Researcher: The target is a DUF3572 family protein from Sphingomonadales: MTIPIRESSGPEAKTVALMALSWVLQDEDRAQRLLSLTGLEPDHLRHALGDPAVLASILDFLANHERDLLSASEALDLSPDIIVAARNRLAPPPDEM

The starting antibody Fv, numbered sequentially along each chain, is: VH: QVQLQESGPGLVKPSETLSLTCTVSGFSVQRRLWHWVRQAPGKGLEWLGVIGVFGFTAYNTPFTSRLTISVDTSKNQFSLKLSSVTAADTAVYYCARDRGTYFDHWGQGTLVTVSS VL: EIVLTQSPDFQSVTPKEKVTITCRASQSVAKFLHWYQQKPDQSPKLLINHASTLLSGIPSRFSGSGSGTDFTLTINSLEAEDAATYYCQQGLSTPLTFGQGTKLEIK

Modeller: All structures and outcomes here are computed predictions rather than measurements.

Researcher: What happens with light alanine 30 to threonine plus light leucine 92 to proline?

Modeller: Light Ala30 rests on target Ser9, while light Leu92 touches target Gly10 and shares a backbone hydrogen bond with target Glu12. The mutant is expected to be a much weaker binder, with no reliable pose. Proline may disrupt that backbone pairing, though neither substitution is isolated.

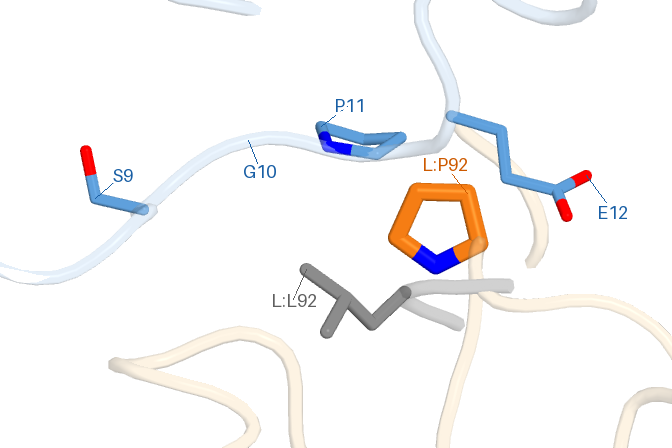
Light leucine 92 to proline, overlaid on the parent's pose near target Gly10 and Glu12, with the old side chain gray, the new orange and the target blue. Throughout, dashed lines are the polar contacts of just the one model drawn; the text goes by what most predictions agree on, which may be fewer bonds.

Researcher: And heavy valine 53 to alanine with heavy tyrosine 102 to histidine?

Modeller: Heavy Val53 contacts target Leu21 and Ser22, and heavy Tyr102 lies against target Asp77 and hydrogen-bonds to it. The predicted loss is large. No dependable complex emerges, perhaps because both side chains become shorter.

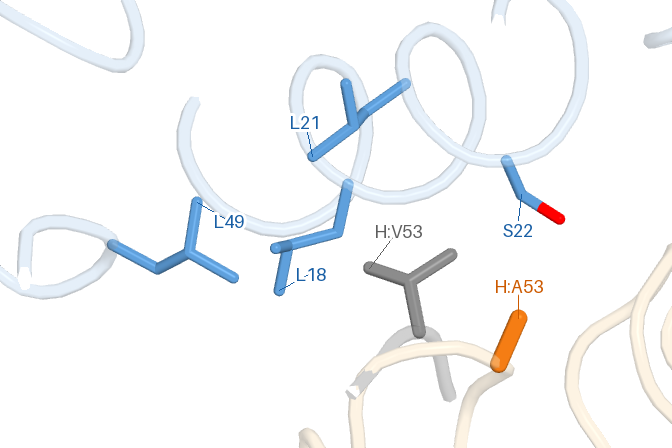
Heavy valine 53 to alanine, overlaid on the parent's pose near target Leu21 and Ser22.

Researcher: What about heavy phenylalanine 54 to methionine?

Modeller: The ring sits among target Leu25, Leu45, Arg46 and Leu49. Predicted binding is about the same, so the parent sequence stays. Methionine keeps these contacts except Leu25, suggesting that another sizeable hydrophobic residue can serve.

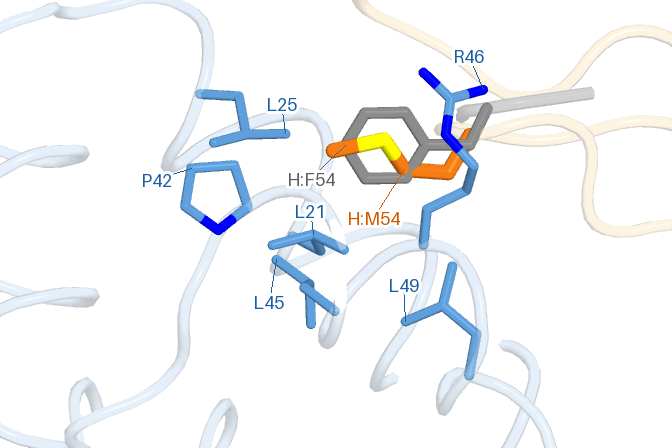
Heavy phenylalanine 54 to methionine, among target Leu25, Leu45, Arg46 and Leu49.

Researcher: Heavy arginine 32 to glycine, together with light leucine 92 to lysine?

Modeller: Heavy Arg32 only grazes target Ser22, Gln26 and Ala75, while light Leu92 meets target Gly10 and Glu12. By the model, this mutant is far less likely to bind. Its placement is uncertain, so a looser heavy loop or an unsuitable light-chain charge are only possible explanations.

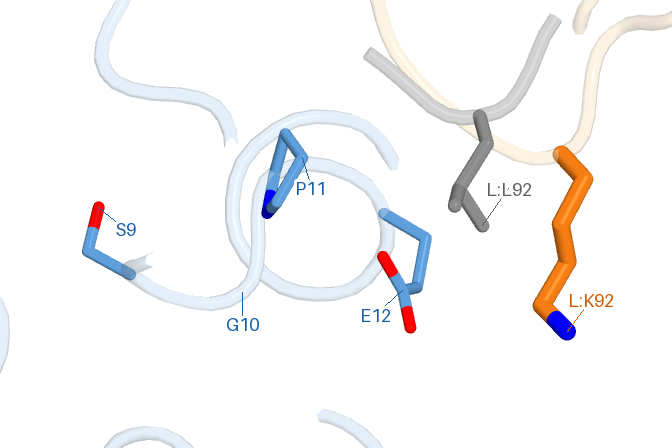
Light leucine 92 to lysine, beside target Gly10, Pro11 and Glu12.

Researcher: How does light alanine 30 to glutamate fare?

Modeller: The alanine touches target Ser9. Replacing it brings a predicted gain, and light Glu30 joins the parent sequence. It hydrogen-bonds to target Ser8 and the backbone of Ser9 and Gly10. These bonds probably outweigh the packing lost between heavy Val53 and target Ser22, and between light Phe32 and target Leu78.

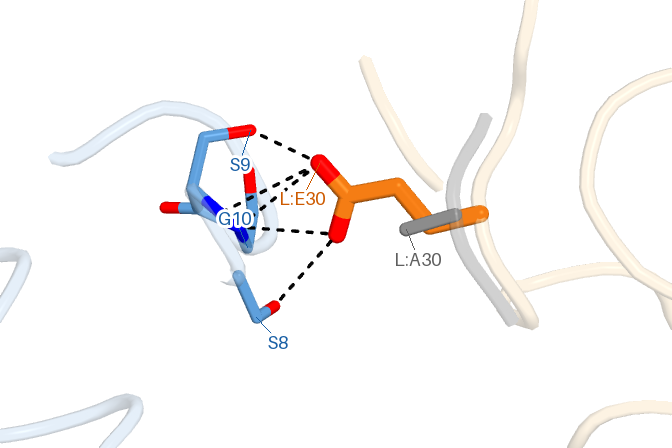
Light alanine 30 to glutamate, beside target Ser8, Ser9 and Gly10.

Researcher: What of heavy glutamine 30 to threonine with heavy arginine 31 to serine?

Modeller: Heavy Gln30 brushes target Ser22, and heavy Arg31 leans on target Gln26. The mutant is expected to be a much stronger binder, and both substitutions are carried forward. The smaller residues touch the same partners, so the contacts don't explain the result, and neither can be credited alone.

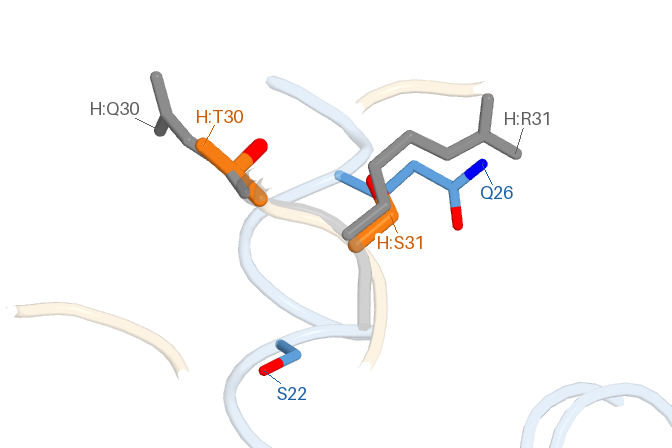
Heavy glutamine 30 to threonine and arginine 31 to serine, near target Ser22 and Gln26.

Researcher: And light serine 93 to tyrosine?

Modeller: The serine sits against target Glu12. The model predicts a large loss. Tyrosine finds no steady partner, and although light Leu92 gains contact with target Pro11, both it and light Thr94 lose their hydrogen bonds to target Glu12. The bulky ring probably shifts the loop.

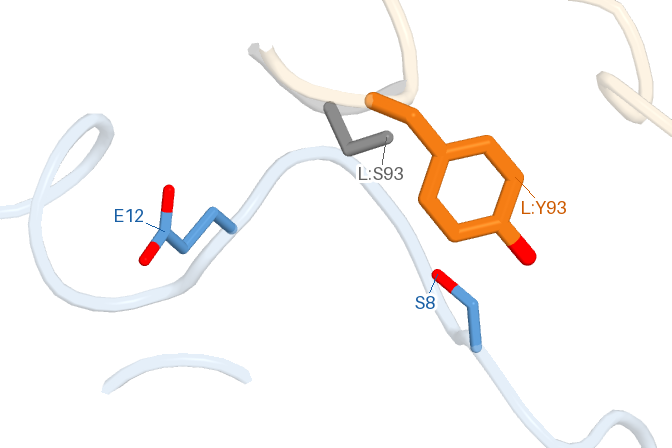
Light serine 93 to tyrosine, near target Ser8 and Glu12.

Researcher: Heavy leucine 33 to methionine, plus light threonine 94 to proline?

Modeller: Heavy Leu33 contacts target Leu18 and Met19, and light Thr94 hydrogen-bonds to target Glu12 through backbone and side chain. A much weaker binder is expected. Methionine keeps leucine's contacts, but proline only skims Glu12, and light Ser93 loses touch with it. Proline, lacking both an amide hydrogen and a hydroxyl, seems the likelier cause, though it isn't isolated.

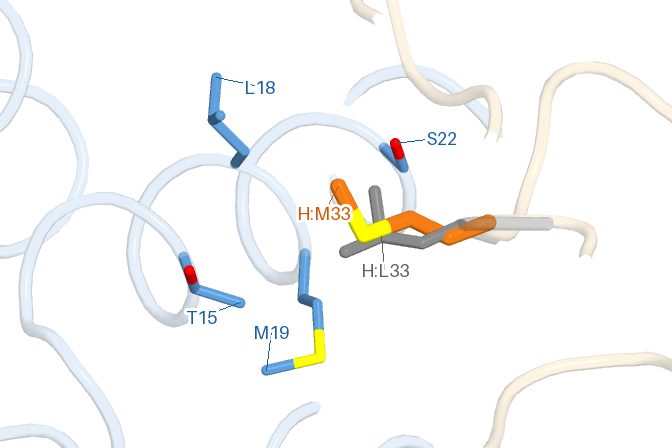
Heavy leucine 33 to methionine, beside target Leu18 and Met19.

Researcher: What does heavy arginine 99 to tyrosine do?

Modeller: The arginine hydrogen-bonds to the backbone of target Glu74 and Ala75 and lies along Leu76 and Asp77. Binding becomes far less likely, by the model, and no pose is convincing. Tyrosine presumably cannot reproduce arginine's flexible reach to those carbonyls at a helix end.

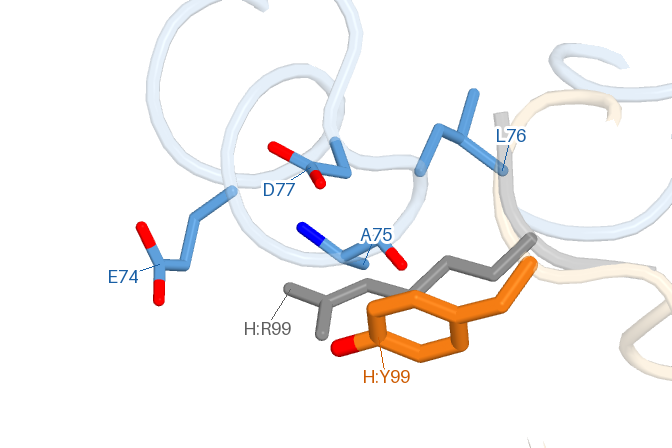
Heavy arginine 99 to tyrosine, overlaid on the parent's pose near target Glu74 through Asp77.

Researcher: How about heavy arginine 32 to histidine with heavy valine 53 to isoleucine?

Modeller: Heavy Arg32 now hydrogen-bonds to the backbone of target Ala75, and heavy Val53 touches target Leu21. This mutant is a predicted gain and becomes the parent sequence. Histidine only brushes target Ser22, but isoleucine reaches both target Leu21 and Leu25, and heavy Thr30 gains a hydrogen bond to target Gln26. Fuller hydrophobic packing and a resettled loop may both contribute.

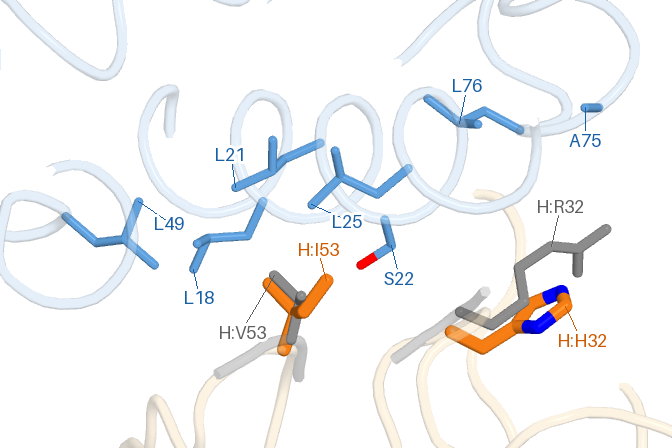
Heavy arginine 32 to histidine and valine 53 to isoleucine, near target Leu21, Ser22, Leu25 and Ala75.

Researcher: And heavy tyrosine 102 to arginine?

Modeller: The tyrosine rests against target Asp77 and hydrogen-bonds to it. The mutant is expected to be a weaker binder. Arginine keeps the packing and forms a salt bridge, and light Asn49 gains a hydrogen bond to the same aspartate, but heavy Arg99 loses contact with it. The arginines may compete.

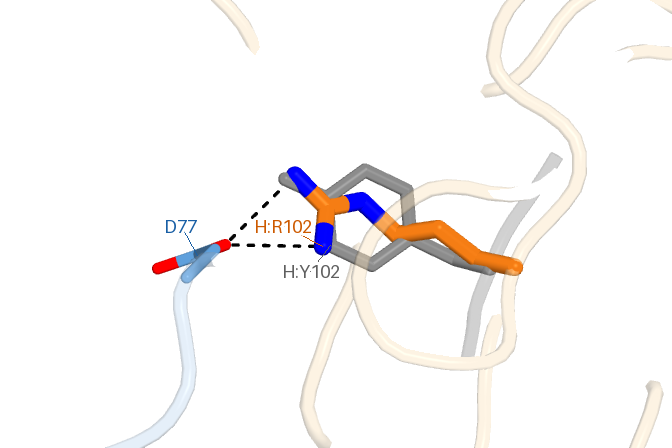
Heavy tyrosine 102 to arginine, beside target Asp77.

Researcher: What about light threonine 94 to asparagine?

Modeller: Threonine's backbone and hydroxyl both hydrogen-bond to target Glu12. Predicted binding hardly changes, and the parent sequence keeps threonine. Asparagine retains the backbone bond and trades the other for packing, which suggests the hydroxyl is dispensable.

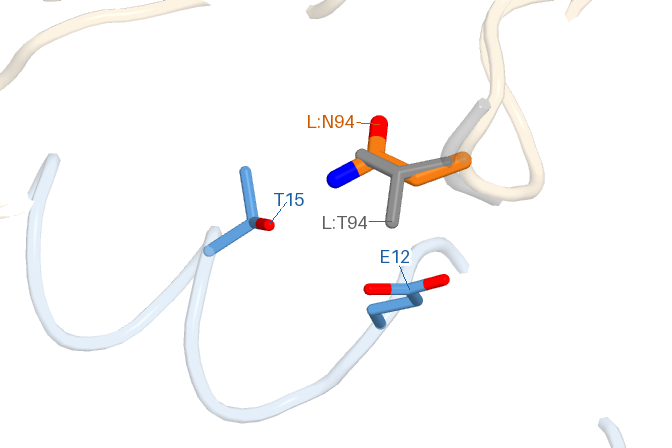
Light threonine 94 to asparagine, near target Glu12 and Thr15.

Researcher: Heavy serine 31 to lysine, along with light glutamate 30 to arginine?

Modeller: Heavy Ser31 contacts target Gln26, while light Glu30 now touches target Ser9 and hydrogen-bonds to the backbone of Gly10. A large predicted loss follows, without a trustworthy pose. Arginine's side chain cannot accept hydrogen bonds as glutamate's does, and lysine restores a long positive residue at heavy 31; either could matter.

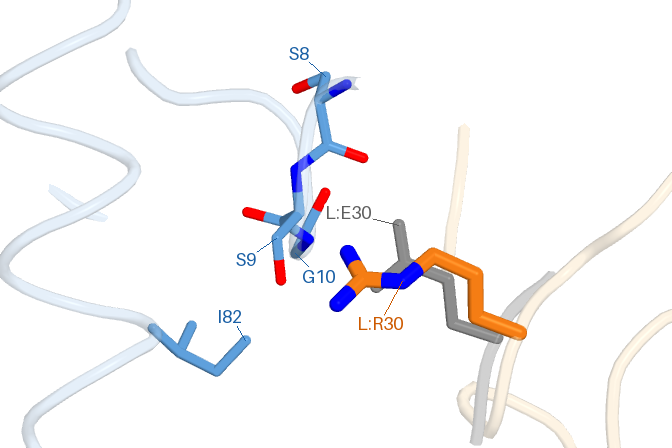
Light glutamate 30 to arginine, overlaid on the parent's pose near target Ser8, Ser9 and Gly10.

Researcher: What comes of heavy histidine 32 to leucine with heavy glycine 100 to tyrosine?

Modeller: Heavy His32 grazes target Ser22, and heavy Gly100 shares a backbone hydrogen bond with target Leu76. The model finds this mutant far less likely to bind and cannot place it reliably. That close backbone approach may leave no room for a ring, although the leucine could contribute.

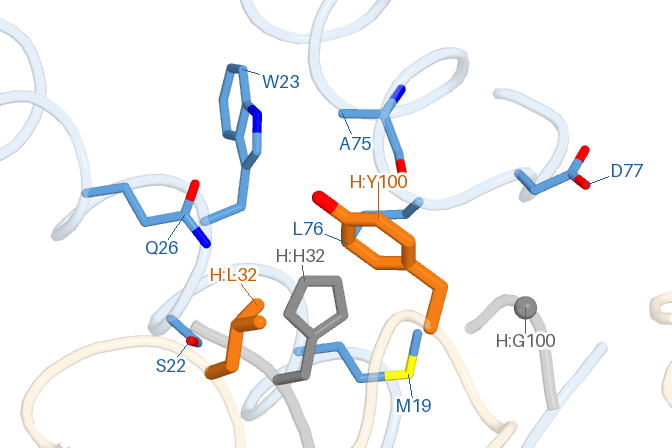
Heavy histidine 32 to leucine and glycine 100 to tyrosine, near target Ser22, Ala75 and Leu76.

Researcher: And heavy threonine 101 to tryptophan?

Modeller: The threonine nestles against target Pro11. This is expected to be a much weaker binder. No clear binding arrangement appears, plausibly because tryptophan is too large for the space.

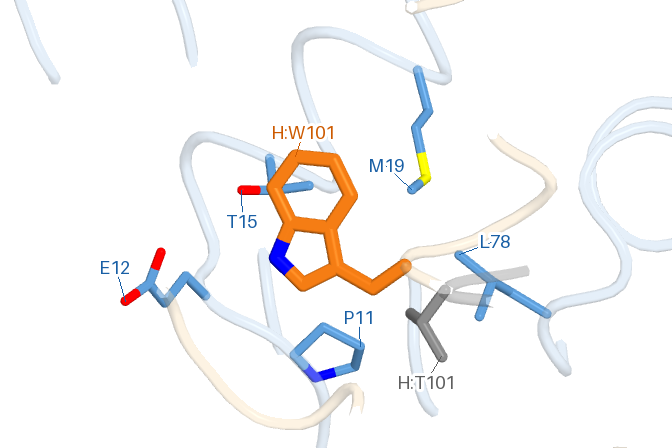
Heavy threonine 101 to tryptophan, overlaid on the parent's pose near target Pro11, Thr15 and Leu78.

Researcher: How does heavy aspartate 98 to glutamate compare?

Modeller: The aspartate just reaches target Met19. The prediction is essentially unchanged, so aspartate stays. Glutamate only skims target Thr15 and Met19, and probably matters little because it keeps the charge and adds no firm contact.

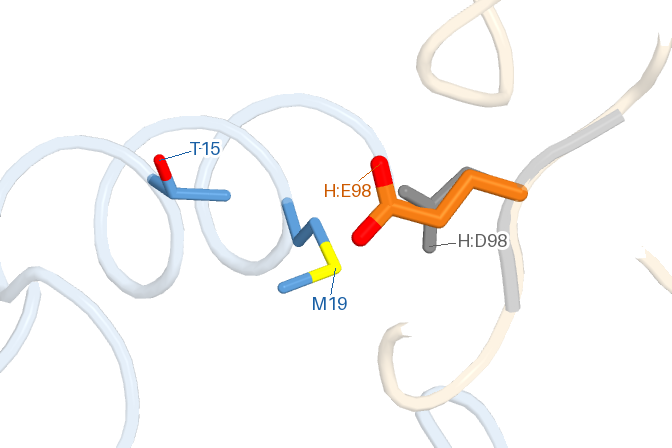
Heavy aspartate 98 to glutamate, near target Thr15 and Met19.

Researcher: Light phenylalanine 32 to methionine, with light glycine 91 to aspartate?

Modeller: Light Phe32 covers target Gly10, Pro11 and Ile82, and light Gly91 faintly contacts that proline. The predicted loss is large, and the complex is poorly defined. Losing the flat ring, or crowding a charge beside target Pro11, could be responsible.

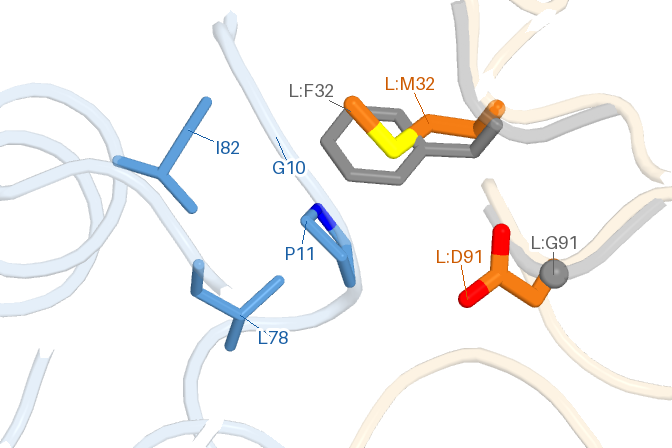
Light phenylalanine 32 to methionine and glycine 91 to aspartate, overlaid on the parent's pose near target Gly10, Pro11 and Ile82.

Researcher: Which sequence ranks highest overall?

Modeller: The one carrying light Glu30 and heavy Thr30, Ser31, His32 and Ile53. Its interface is confidently predicted, and it is expected to be a much stronger binder than the start: VH: QVQLQESGPGLVKPSETLSLTCTVSGFSVTSHLWHWVRQAPGKGLEWLGVIGIFGFTAYNTPFTSRLTISVDTSKNQFSLKLSSVTAADTAVYYCARDRGTYFDHWGQGTLVTVSS VL: EIVLTQSPDFQSVTPKEKVTITCRASQSVEKFLHWYQQKPDQSPKLLINHASTLLSGIPSRFSGSGSGTDFTLTINSLEAEDAATYYCQQGLSTPLTFGQGTKLEIK

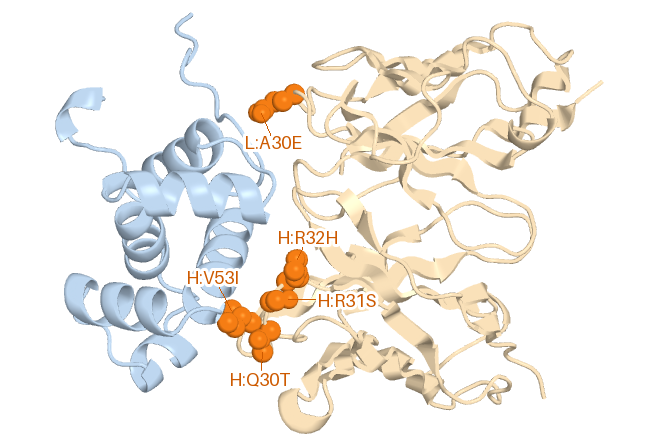
The whole final complex, with the target pale blue, the binder pale orange and side chains that differ from the start as orange spheres.

Researcher: What does this target want from a binder?

Modeller: Along the target's Ser8 to Glu12 loop, the predictions favor a hydrogen-bond acceptor, glutamate, at light 30, and backbone bonds from light 92 and 94, with a small serine between them. Threonine or asparagine suits light 94. Light Phe32 and a compact heavy Thr101 cover target Pro11.

On the target's leucine-rich helices, they favor hydrophobic residues at heavy 33, 53, 54 and 56, with phenylalanine or methionine at 54, and a small polar pair at heavy 30 and 31 near target Gln26. Around target Glu74 to Asp77, they favor the hydrogen bonds of heavy Arg99, Gly100 and Tyr102.

The predictions argue against large rings at light 93 and heavy 101, tyrosine at heavy 99, and arginine at heavy 102 despite its salt bridge. Proline at light 92 or 94, bulk at heavy 100, aspartate at light 91 and positive charge at light 30, light 92 or heavy 31 also look unfavorable, though that evidence comes only from paired substitutions.